Student: Let's start with the two sequences. The target is a HEAT repeat domain-containing protein from Streptosporangiaceae: MEVVKDYPDTRFGVALNKTVPIEVLRELARDKDSRVRSMVAPKNKATADILASLADDEDEGIHQQVAGHTNTPTEVVVPLLEDSWEEVRQMARWNLARRGHSIE
The binder we begin with is a nanobody of 120 residues: QVQLQESGGGLVQAGGSLRLSCAASGSKKKFLNMGWYRQAPGKQRELVAAITRRGRTAYANSVKGRFTISRDNAANTVYLQMNSLKPEDTAVYYCNVFHRKSRYMAIHYWGQGTQVTVSS

A model of the two together, with the target as the first chain:
């Protein structure tokens, strides 16, 4: 973790690893570099708490990944119905619909 | 800090109606989303209905046409009108409100729940 903080390219390498422990993913989800955080968001093993924190990210691409992720809690997806970017809103509608909800 | 006061639950016969209310107090916060979730014994908590600040709504397919969500932004209160109630609607109903404290801090508040029981 300390090596990752000092060397951004190393953090990308850690984020690409499919065997990364969940606790490391949690730390990378809070990285100052949005490119690192964006590699965490699509991970199948990203947990509900990781996705909830990423739902507030400044990067709209990360919001889109969160809005469509299977593990994102429904109450975290609902606010994304009014995200500033249309692609995020559409993904939130899609995810809620596949969970059995009608959006008006 | 924020306190949620749920009311309106109880026992009702199938076909009957109930109106749930959830008032948020303890601050002058503007809530972005308000909603109702329910959990029956042995089942996962599910969304029943949610409403955004702009008025967009989401409903579980199983309640669409029977339940109506609404909100009073001045009172920080969300309502759920439940008509044509069925035994399958029996559950503990939880209020949820969403507030963004800062760009990096968003908070979901949950009520303690109110029991709705629909007898046949």
């Amino acid at each position: 973790m300390e090596v990752v903080k000092d060397y951004p390219d190393t953090r990308f390498g850690v984020a690409l690893n499919k065997t990364v422990p969940i606790e490391v993913l949690r730390e990378l989800a809070r990285d100052k570099d949005s490119r690192v955080r964006s590699m965490v968001a699509p991970k199948n093993k990203a947990t509900a708490d990781i996705l909830a924190s990423l739902a507030d990210d400044e990067d709209e691409g990360i919001h889109q990944q969160v809005a469509g992720h299977t593990n994102t809690p429904t109450e975290v997806v609902v606010p994304l119905l009014e995200d500033s970017w249309e692609e995020v809103r559409q993904m939130a509608r899609w995810n809620l619909a596949r969970r059995g909800h009608s959006i008006e | 800090q924020v306190q949620l006061q749920e009311s309106g639950g109880g026992l009702v016969q199938a076909g009957g109606s109930l109106r749930l209310s959830c008032a948020a107090s303890g601050s002058k916060k503007k809530f972005l989303n308000m909603g109702w979730y329910r959990q029956a014994p042995g089942k996962q908590r599910e969304l029943v209905a949610a409403i955004t600040r702009r008025g967009r709504t989401a409903y579980a397919n199983s309640v669409k046409g029977r339940f109506t969500i609404s909100r009073d932004n001045a009172a920080n209160t969300v309502y759920l009108q439940m008509n044509s109630l069925k035994p399958e609607d029996t559950a503990v109903y939880y209020c949820n409100v969403f507030h963004r404290k800062s760009r990096y801090m968003a908070i979901h508040y949950w009520g303690q729940g109110t029991q709705v029981t629909v007898s046949s």
How are residues numbered, and what does the site look like?

Tutor: Numbering simply runs along each chain. Every structure here is a computer model, and every change in binding is a prediction, not a measurement. The target's site is strongly acidic: Asp56, Glu58, Glu75, Glu82 and Glu104 are all within reach. Between them lie greasy patches, made by Val78, Pro79 and Leu81 on the helices and by Ile103 on a strand near the end of the chain.

Student: And how does the starting nanobody sit on it?

Tutor: In the model, its CDR3 arginines, Arg100 and Arg103, form salt bridges with the target's Asp56 and Glu58, while framework Arg45 pairs with Glu75. CDR1 Asn33 and CDR3 Phe98 rest on Pro79. In CDR2, Thr52 hydrogen-bonds to Glu82, and the backbones of Thr57 and Tyr59 bond to those of Glu104 and Ser102.

Student: The first step changes CDR3, Phe98 to Arg. Is binding better after that mutation, or not?

Tutor: Not. It's predicted to be far worse, so the starting design remains the best design so far. Phe98 lay against the target's Pro79. Arg98 still does, and adds a salt bridge with Asp56. The contacts therefore don't explain the drop. One possibility is that Asp56, already paired with the binder's Arg100, gains little from a second positive charge.

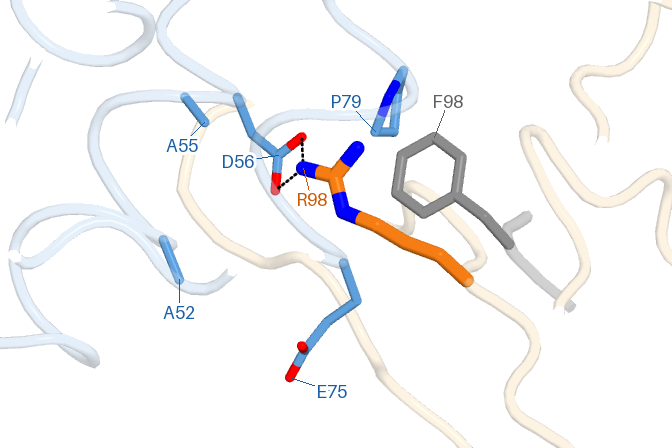
Close-up of Phe98 to Arg, with the old side chain gray, the new one orange and target residues Ala52, Ala55, Asp56, Glu75 and Pro79 blue. Throughout, dashed lines are the polar contacts of just the one model drawn; a bond that most other predictions lack is treated as absent in the text.

Student: The next step pairs Arg56 to Asn in CDR2 with Arg100 to Ser in CDR3. Does this compromise binding relative to the best design so far?

Tutor: Yes, the prediction is that it compromises it, and neither mutation is kept. Arg56 touched the target's Leu81 and Ile103 and hydrogen-bonded to the backbone of Glu104, despite sitting near the like-charged Arg93. Asn56 only grazes Glu82 and Glu104. Ser100 has no lasting contact where Arg100 held Asp56, probably because it has no charge to offer. The two losses can't be weighed separately.

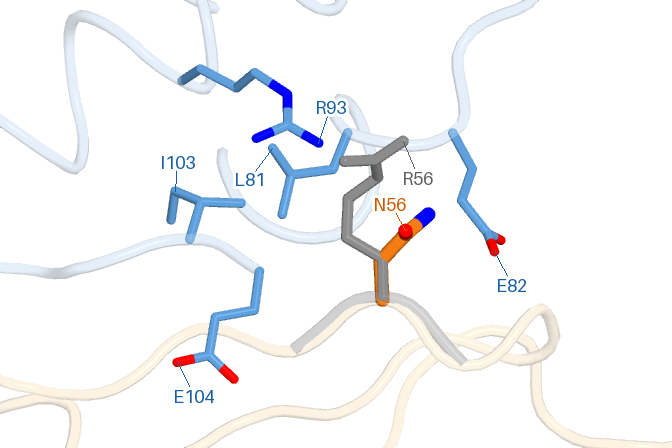
Close-up of Arg56 to Asn, with target residues Leu81, Glu82, Arg93, Ile103 and Glu104.

Student: Now His108 to Tyr, late in CDR3. What's the binding outcome?

Tutor: A predicted reduction, so His108 stays. The histidine lies against the target's Glu75. Tyr108 keeps that contact and adds Val76, so the contact list doesn't account for the loss. Perhaps the bulkier ring costs something in fit, but that is only a guess.

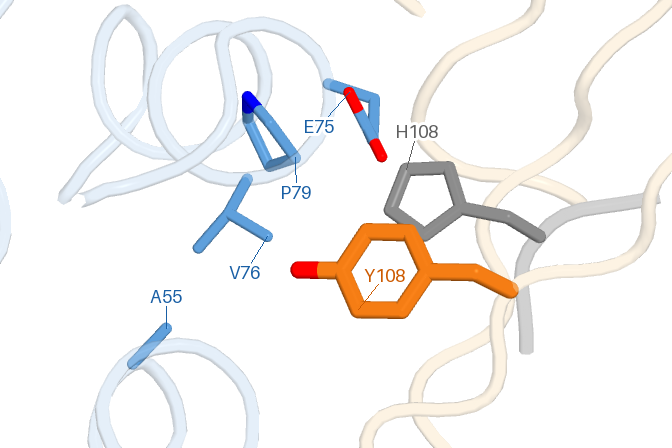
Close-up of His108 to Tyr, with target residues Ala55, Glu75, Val76 and Pro79.

Student: Next, Thr57 to Ala in CDR2 together with Arg100 to Gly in CDR3. Is binding better, or not?

Tutor: It's worse, by prediction, and the best design so far is unchanged. Ala57 keeps the backbone bond to the target's Glu104 but loses the side-chain one. Gly100 merely brushes Asp56, since it has no side chain to form a salt bridge. Arg103 also lets go of Glu58, and Ala106 of Asp56. New hydrogen bonds from the binder's Asn33 and Tyr37 to Glu75's backbone don't make up for this. Which mutation matters more is unclear.

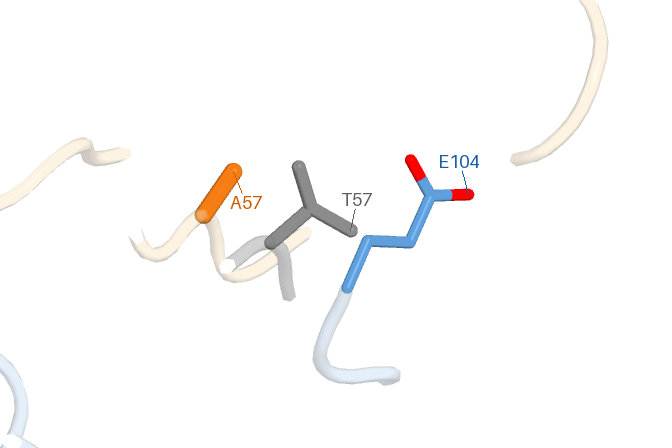
Close-up of Thr57 to Ala, with target residue Glu104.

Student: Then Ala50 to Gln and Thr52 to Tyr, both in CDR2. Do they compromise binding relative to the best design so far?

Tutor: Yes, they are expected to weaken it, and both are dropped. Gln50 still touches the target's Val78, as Ala50 did. Tyr52 reaches Val78, Leu81 and Glu82, but swaps Thr52's hydrogen bond to Glu82 for one to Val78's backbone. Meanwhile the binder's Asn33 loses Val78 and Pro79. Both new side chains are larger, so they may be crowding their neighbours, though the pair can't be separated.

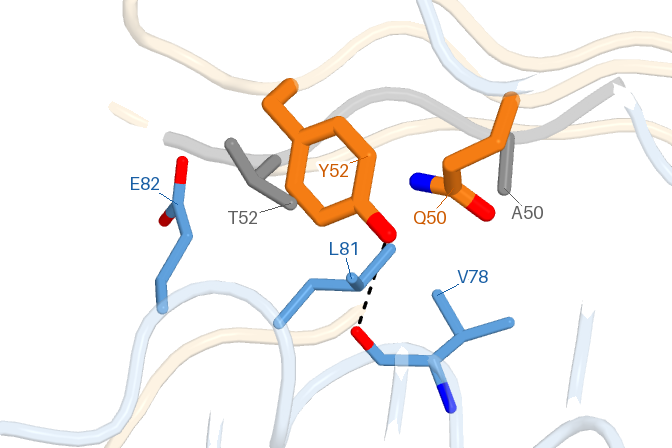
Close-up of Thr52 to Tyr and Ala50 to Gln, with target residues Val78, Leu81 and Glu82.

Student: The next step is Phe98 to Trp with Arg103 to Thr, both in CDR3. What's the binding outcome?

Tutor: A large predicted reduction; neither is carried forward. Trp98 keeps the target's Pro79 and adds Val78. Thr103, however, is uncharged and cannot replace Arg103's salt bridge with Glu58; it only skims the surface nearby. The binder's Asn33 and Ala50 also lose their contacts with the helices. The missing charge is a likely contributor, but Trp98 can't be cleared.

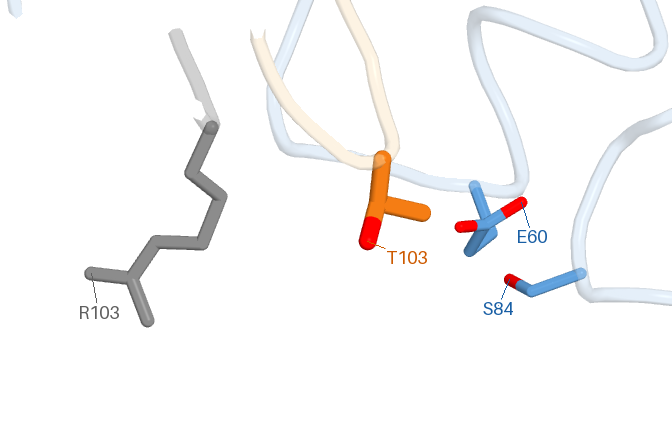
Close-up of Arg103 to Thr, the old binder laid onto the new pose, with target residues Glu60 and Ser84.

Student: Now four at once: Thr52 to Gln and Tyr59 to Glu around CDR2, Arg100 to Tyr and His108 to Arg in CDR3. Is binding better, or not?

Tutor: Not. It's predicted to be far worse, and all four are discarded. The model finds no placement it can trust, so there are no new contacts to read. What is at stake is Thr52's bond to the target's Glu82, Tyr59's backbone bond to Ser102, Arg100's salt bridge with Asp56 and His108's contact with Glu75. Glu59 also brings negative charge to an acidic site, which may hurt, but no single mutation can be blamed.

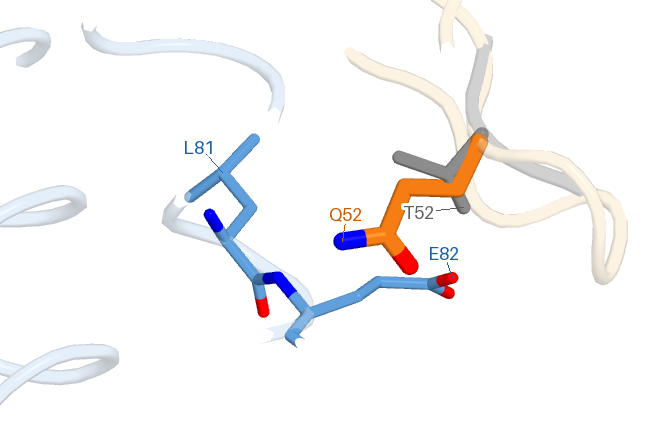
Close-up of Thr52 to Gln, the variant laid onto the earlier design's pose, with target residues Leu81 and Glu82.

Student: Next, Arg56 to Tyr in CDR2 with His108 to Phe in CDR3. Does that compromise binding relative to the best design so far?

Tutor: Yes, according to the prediction, so Arg56 and His108 both remain. Tyr56 rests on the target's Glu82 and gives up Arg56's contacts with Leu81, Ile103 and Glu104. Phe108 keeps Glu75 and adds Val76, much as Tyr108 did. An aromatic ring beside an acidic side chain may be a poor trade for the greasy contact at Leu81, but the effects of the two mutations are mixed.

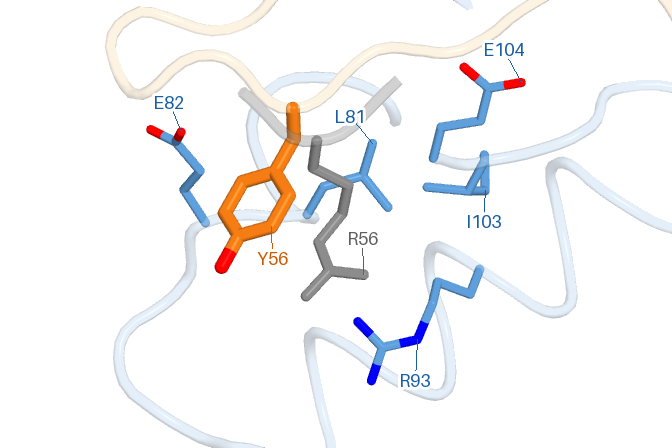
Close-up of Arg56 to Tyr, with target residues Leu81, Glu82, Arg93, Ile103 and Glu104.

Student: What about Arg56 to Ile on its own? What's the binding outcome?

Tutor: A predicted improvement, and this becomes the best design so far. Ile56 keeps the contact with the target's Leu81 while giving up Ile103 and the bond to Glu104's backbone. The binder's Thr57 also loses its side-chain bond to Glu104. A plausible reason is that a greasy side chain suits Leu81 and removes the positive charge near Arg93. Asn56 and Tyr56 were uncharged too, but neither kept Leu81.

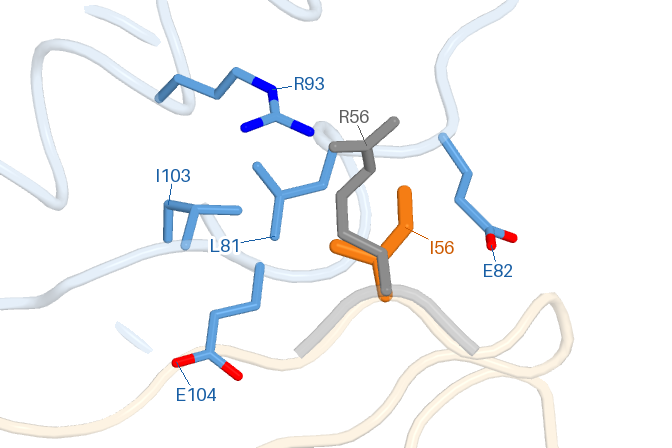
Close-up of Arg56 to Ile, with target residues Leu81, Glu82, Arg93, Ile103 and Glu104.

Student: Building on Ile56, the next step is Thr52 to Asp in CDR2. Is binding better, or not?

Tutor: It's far worse, by prediction, so Thr52 stays. Thr52 hydrogen-bonds to the target's Glu82 and lies against it. With Asp52, the model no longer settles on a reliable placement, so the new contacts can't be described. The likely problem is charge: aspartate and Glu82 are both negative and should repel.

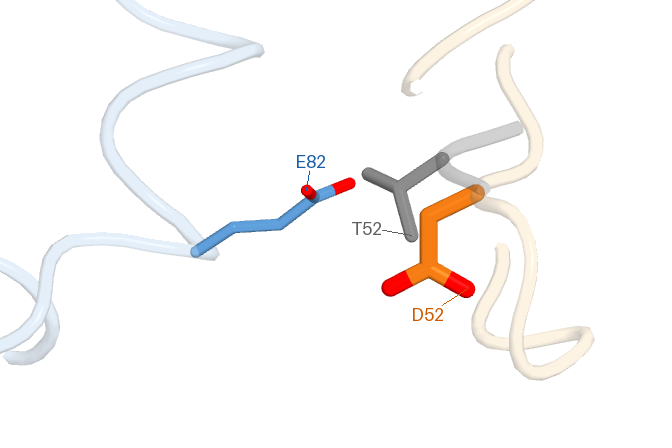
Close-up of Thr52 to Asp, with target residue Glu82.

Student: Next, Asn33 to Glu in CDR1 and Met105 to Arg in CDR3. Do they compromise binding relative to the best design so far?

Tutor: No, the pair is a predicted improvement, and both are carried forward. Glu33 keeps Asn33's contacts with the target's Val78 and Pro79, though it sits near the like-charged Glu82. Arg105, like Met105, only grazes Asp56. Elsewhere, the binder's Arg53 now meets Glu82, Tyr104 bonds to Glu58 and His108 to Glu75's backbone, while Arg54 loses its bond to Glu82. Those gains may help, but the credit can't be divided.

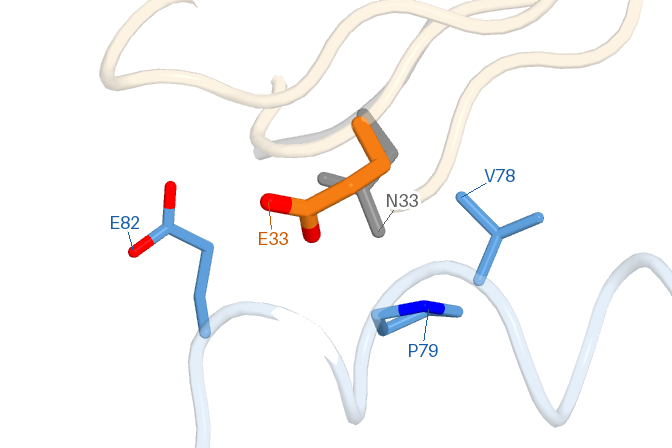
Close-up of Asn33 to Glu, with target residues Val78, Pro79 and Glu82.

Student: Then Ala58 to Val at the end of CDR2, with Tyr104 to Gly in CDR3. What's the binding outcome?

Tutor: No meaningful shift is predicted, and the pair is not adopted. Val58 settles against the target's His101 and Ile103, which Ala58 was too small to cover well. Gly104 loses Tyr104's side-chain bond to Glu58 but makes backbone bonds to Asp56. Gains and losses may simply cancel.

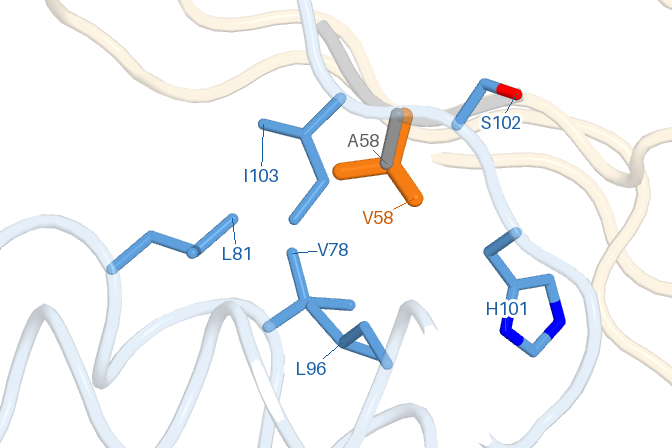
Close-up of Ala58 to Val, with target residues Val78, Leu81, Leu96, His101, Ser102 and Ile103.

Student: Now Phe31 to Ile in CDR1, Ala58 to Val again, and Phe98 to Arg with Ala106 to Ser in CDR3. Is binding better, or not?

Tutor: Better, yes, by prediction, and all four join the best design so far. Val58 covers the target's Leu96, His101 and Ile103. Arg98 forms a salt bridge with Asp56 and keeps Pro79. Ser106 retains Ala106's backbone bond to Asp56 and adds one from its side chain. Ile31, like Phe31, has no steady contact. Added greasy and polar contacts probably help together, but no mutation is isolated. Why Arg98 is tolerated here, after faring so badly alone in the starting design, isn't explained by its contacts.

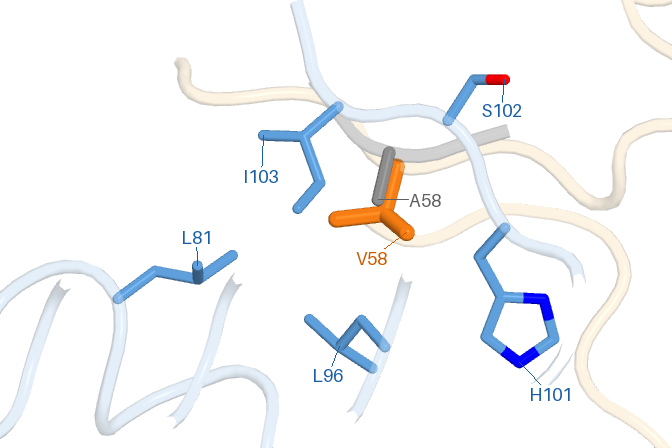
Close-up of Ala58 to Val, with target residues Leu81, Leu96, His101, Ser102 and Ile103.

Student: Next, Thr57 to Ser in CDR2 and Arg105 to Thr in CDR3. Does this compromise binding relative to the best design so far?

Tutor: No, it is predicted to match it, so the design stays as it was. Ser57 keeps the backbone bond to the target's Glu104, and Thr105 grazes Asp56 just as Arg105 did. With the contacts preserved, little change is unsurprising.

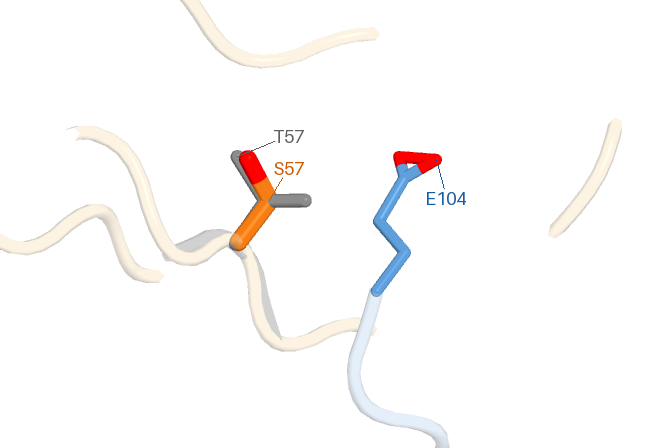
Close-up of Thr57 to Ser, with target residue Glu104.

Student: Then Ala50 to Pro in CDR2, with Asn96 to Leu, Tyr104 to Lys and Ser106 to Gln in CDR3. What's the binding outcome?

Tutor: A predicted reduction, and none is kept. Pro50 and Leu96 hold the old contacts with the target's Val78 and Glu75. Lys104 gains a salt bridge with Glu58, where Tyr104 had only lain against it. But Gln106 loses both of Ser106's bonds to Asp56, perhaps because it is bulkier. That loss may outweigh the new salt bridge, though four mutations changed together.

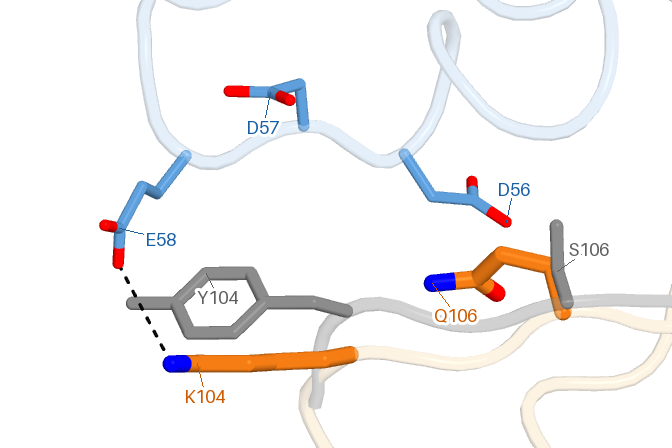
Close-up of Tyr104 to Lys and Ser106 to Gln, with target residues Asp56, Asp57 and Glu58.

Student: Next, Thr57 to Asn and Tyr59 to Leu, side by side around CDR2. Is binding better, or not?

Tutor: Not better; it's predicted to be unchanged, and neither is adopted. Asn57 and Leu59 keep the backbone bonds to the target's Glu104 and Ser102, and Leu59 also touches Glu104. Backbone bonds depend less on the side chain, which may be why both swaps are tolerated.

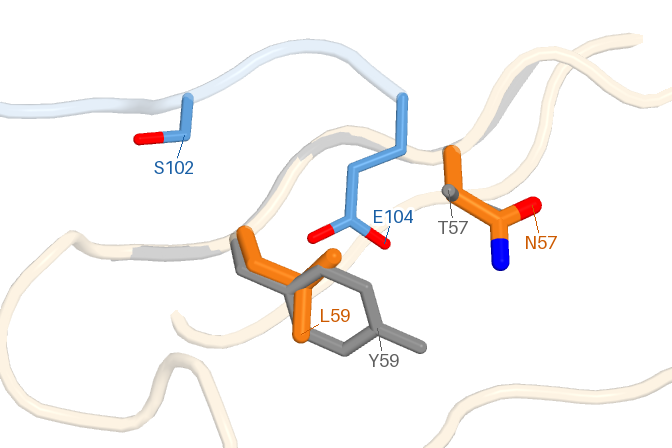
Close-up of Tyr59 to Leu and Thr57 to Asn, with target residues Ser102 and Glu104.

Student: So which design finishes on top?

Tutor: The one carrying Ile31, Glu33, Ile56, Val58, Arg98, Arg105 and Ser106. It is predicted to bind far more strongly than the starting nanobody, though whether it binds at all is untested. Its sequence is: QVQLQESGGGLVQAGGSLRLSCAASGSKKKILEMGWYRQAPGKQRELVAAITRRGITVYANSVKGRFTISRDNAANTVYLQMNSLKPEDTAVYYCNVRHRKSRYRSIHYWGQGTQVTVSS

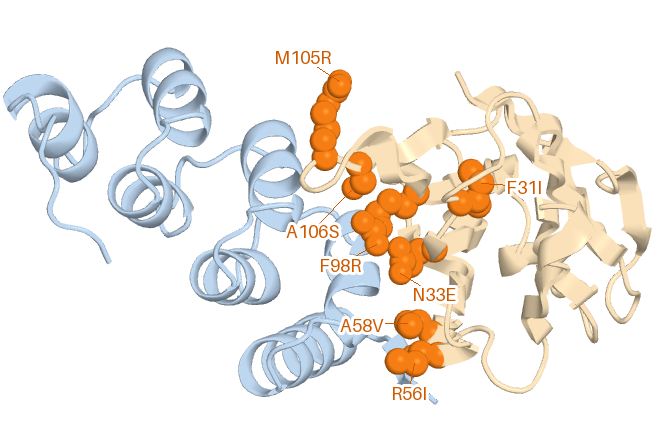
The whole final complex, target pale blue and binder pale orange, with the side chains that differ from the start as orange spheres.

Student: What does this target want from a binder, then?

Tutor: The clearest lessons are in CDR2. At 56, the predictions favor a compact greasy side chain that stays on the target's Leu81. At 52, they favor keeping threonine by Glu82: aspartate fails alone, and glutamine and tyrosine appear only in combinations predicted to be weaker. At 58, valine covers the strand and Leu96 well, but its benefit is never isolated. Positions 57 and 59 work mainly through their backbones and tolerate some swaps, though Glu59 belongs to a failed group.

Student: And the other loops?

Tutor: In CDR3, positive charge facing the target's Asp56 and Glu58 looks useful, but depends on context: Arg98 fares badly alone and well in company. Losing Arg100 or Arg103 came with weaker predictions in the starting design, always alongside other mutations. Small Ser106 looks suited to Asp56, and His108 is best left alone, since tyrosine there is predicted to hurt. In CDR1, Glu33 is acceptable beside Val78 and Pro79, despite Glu82 nearby. Above all, the predictions favor avoiding negative charge against Glu82 at position 52 and being wary of bulk where the fit is close. Nor does an extra contact guarantee a better prediction, as Tyr108 shows.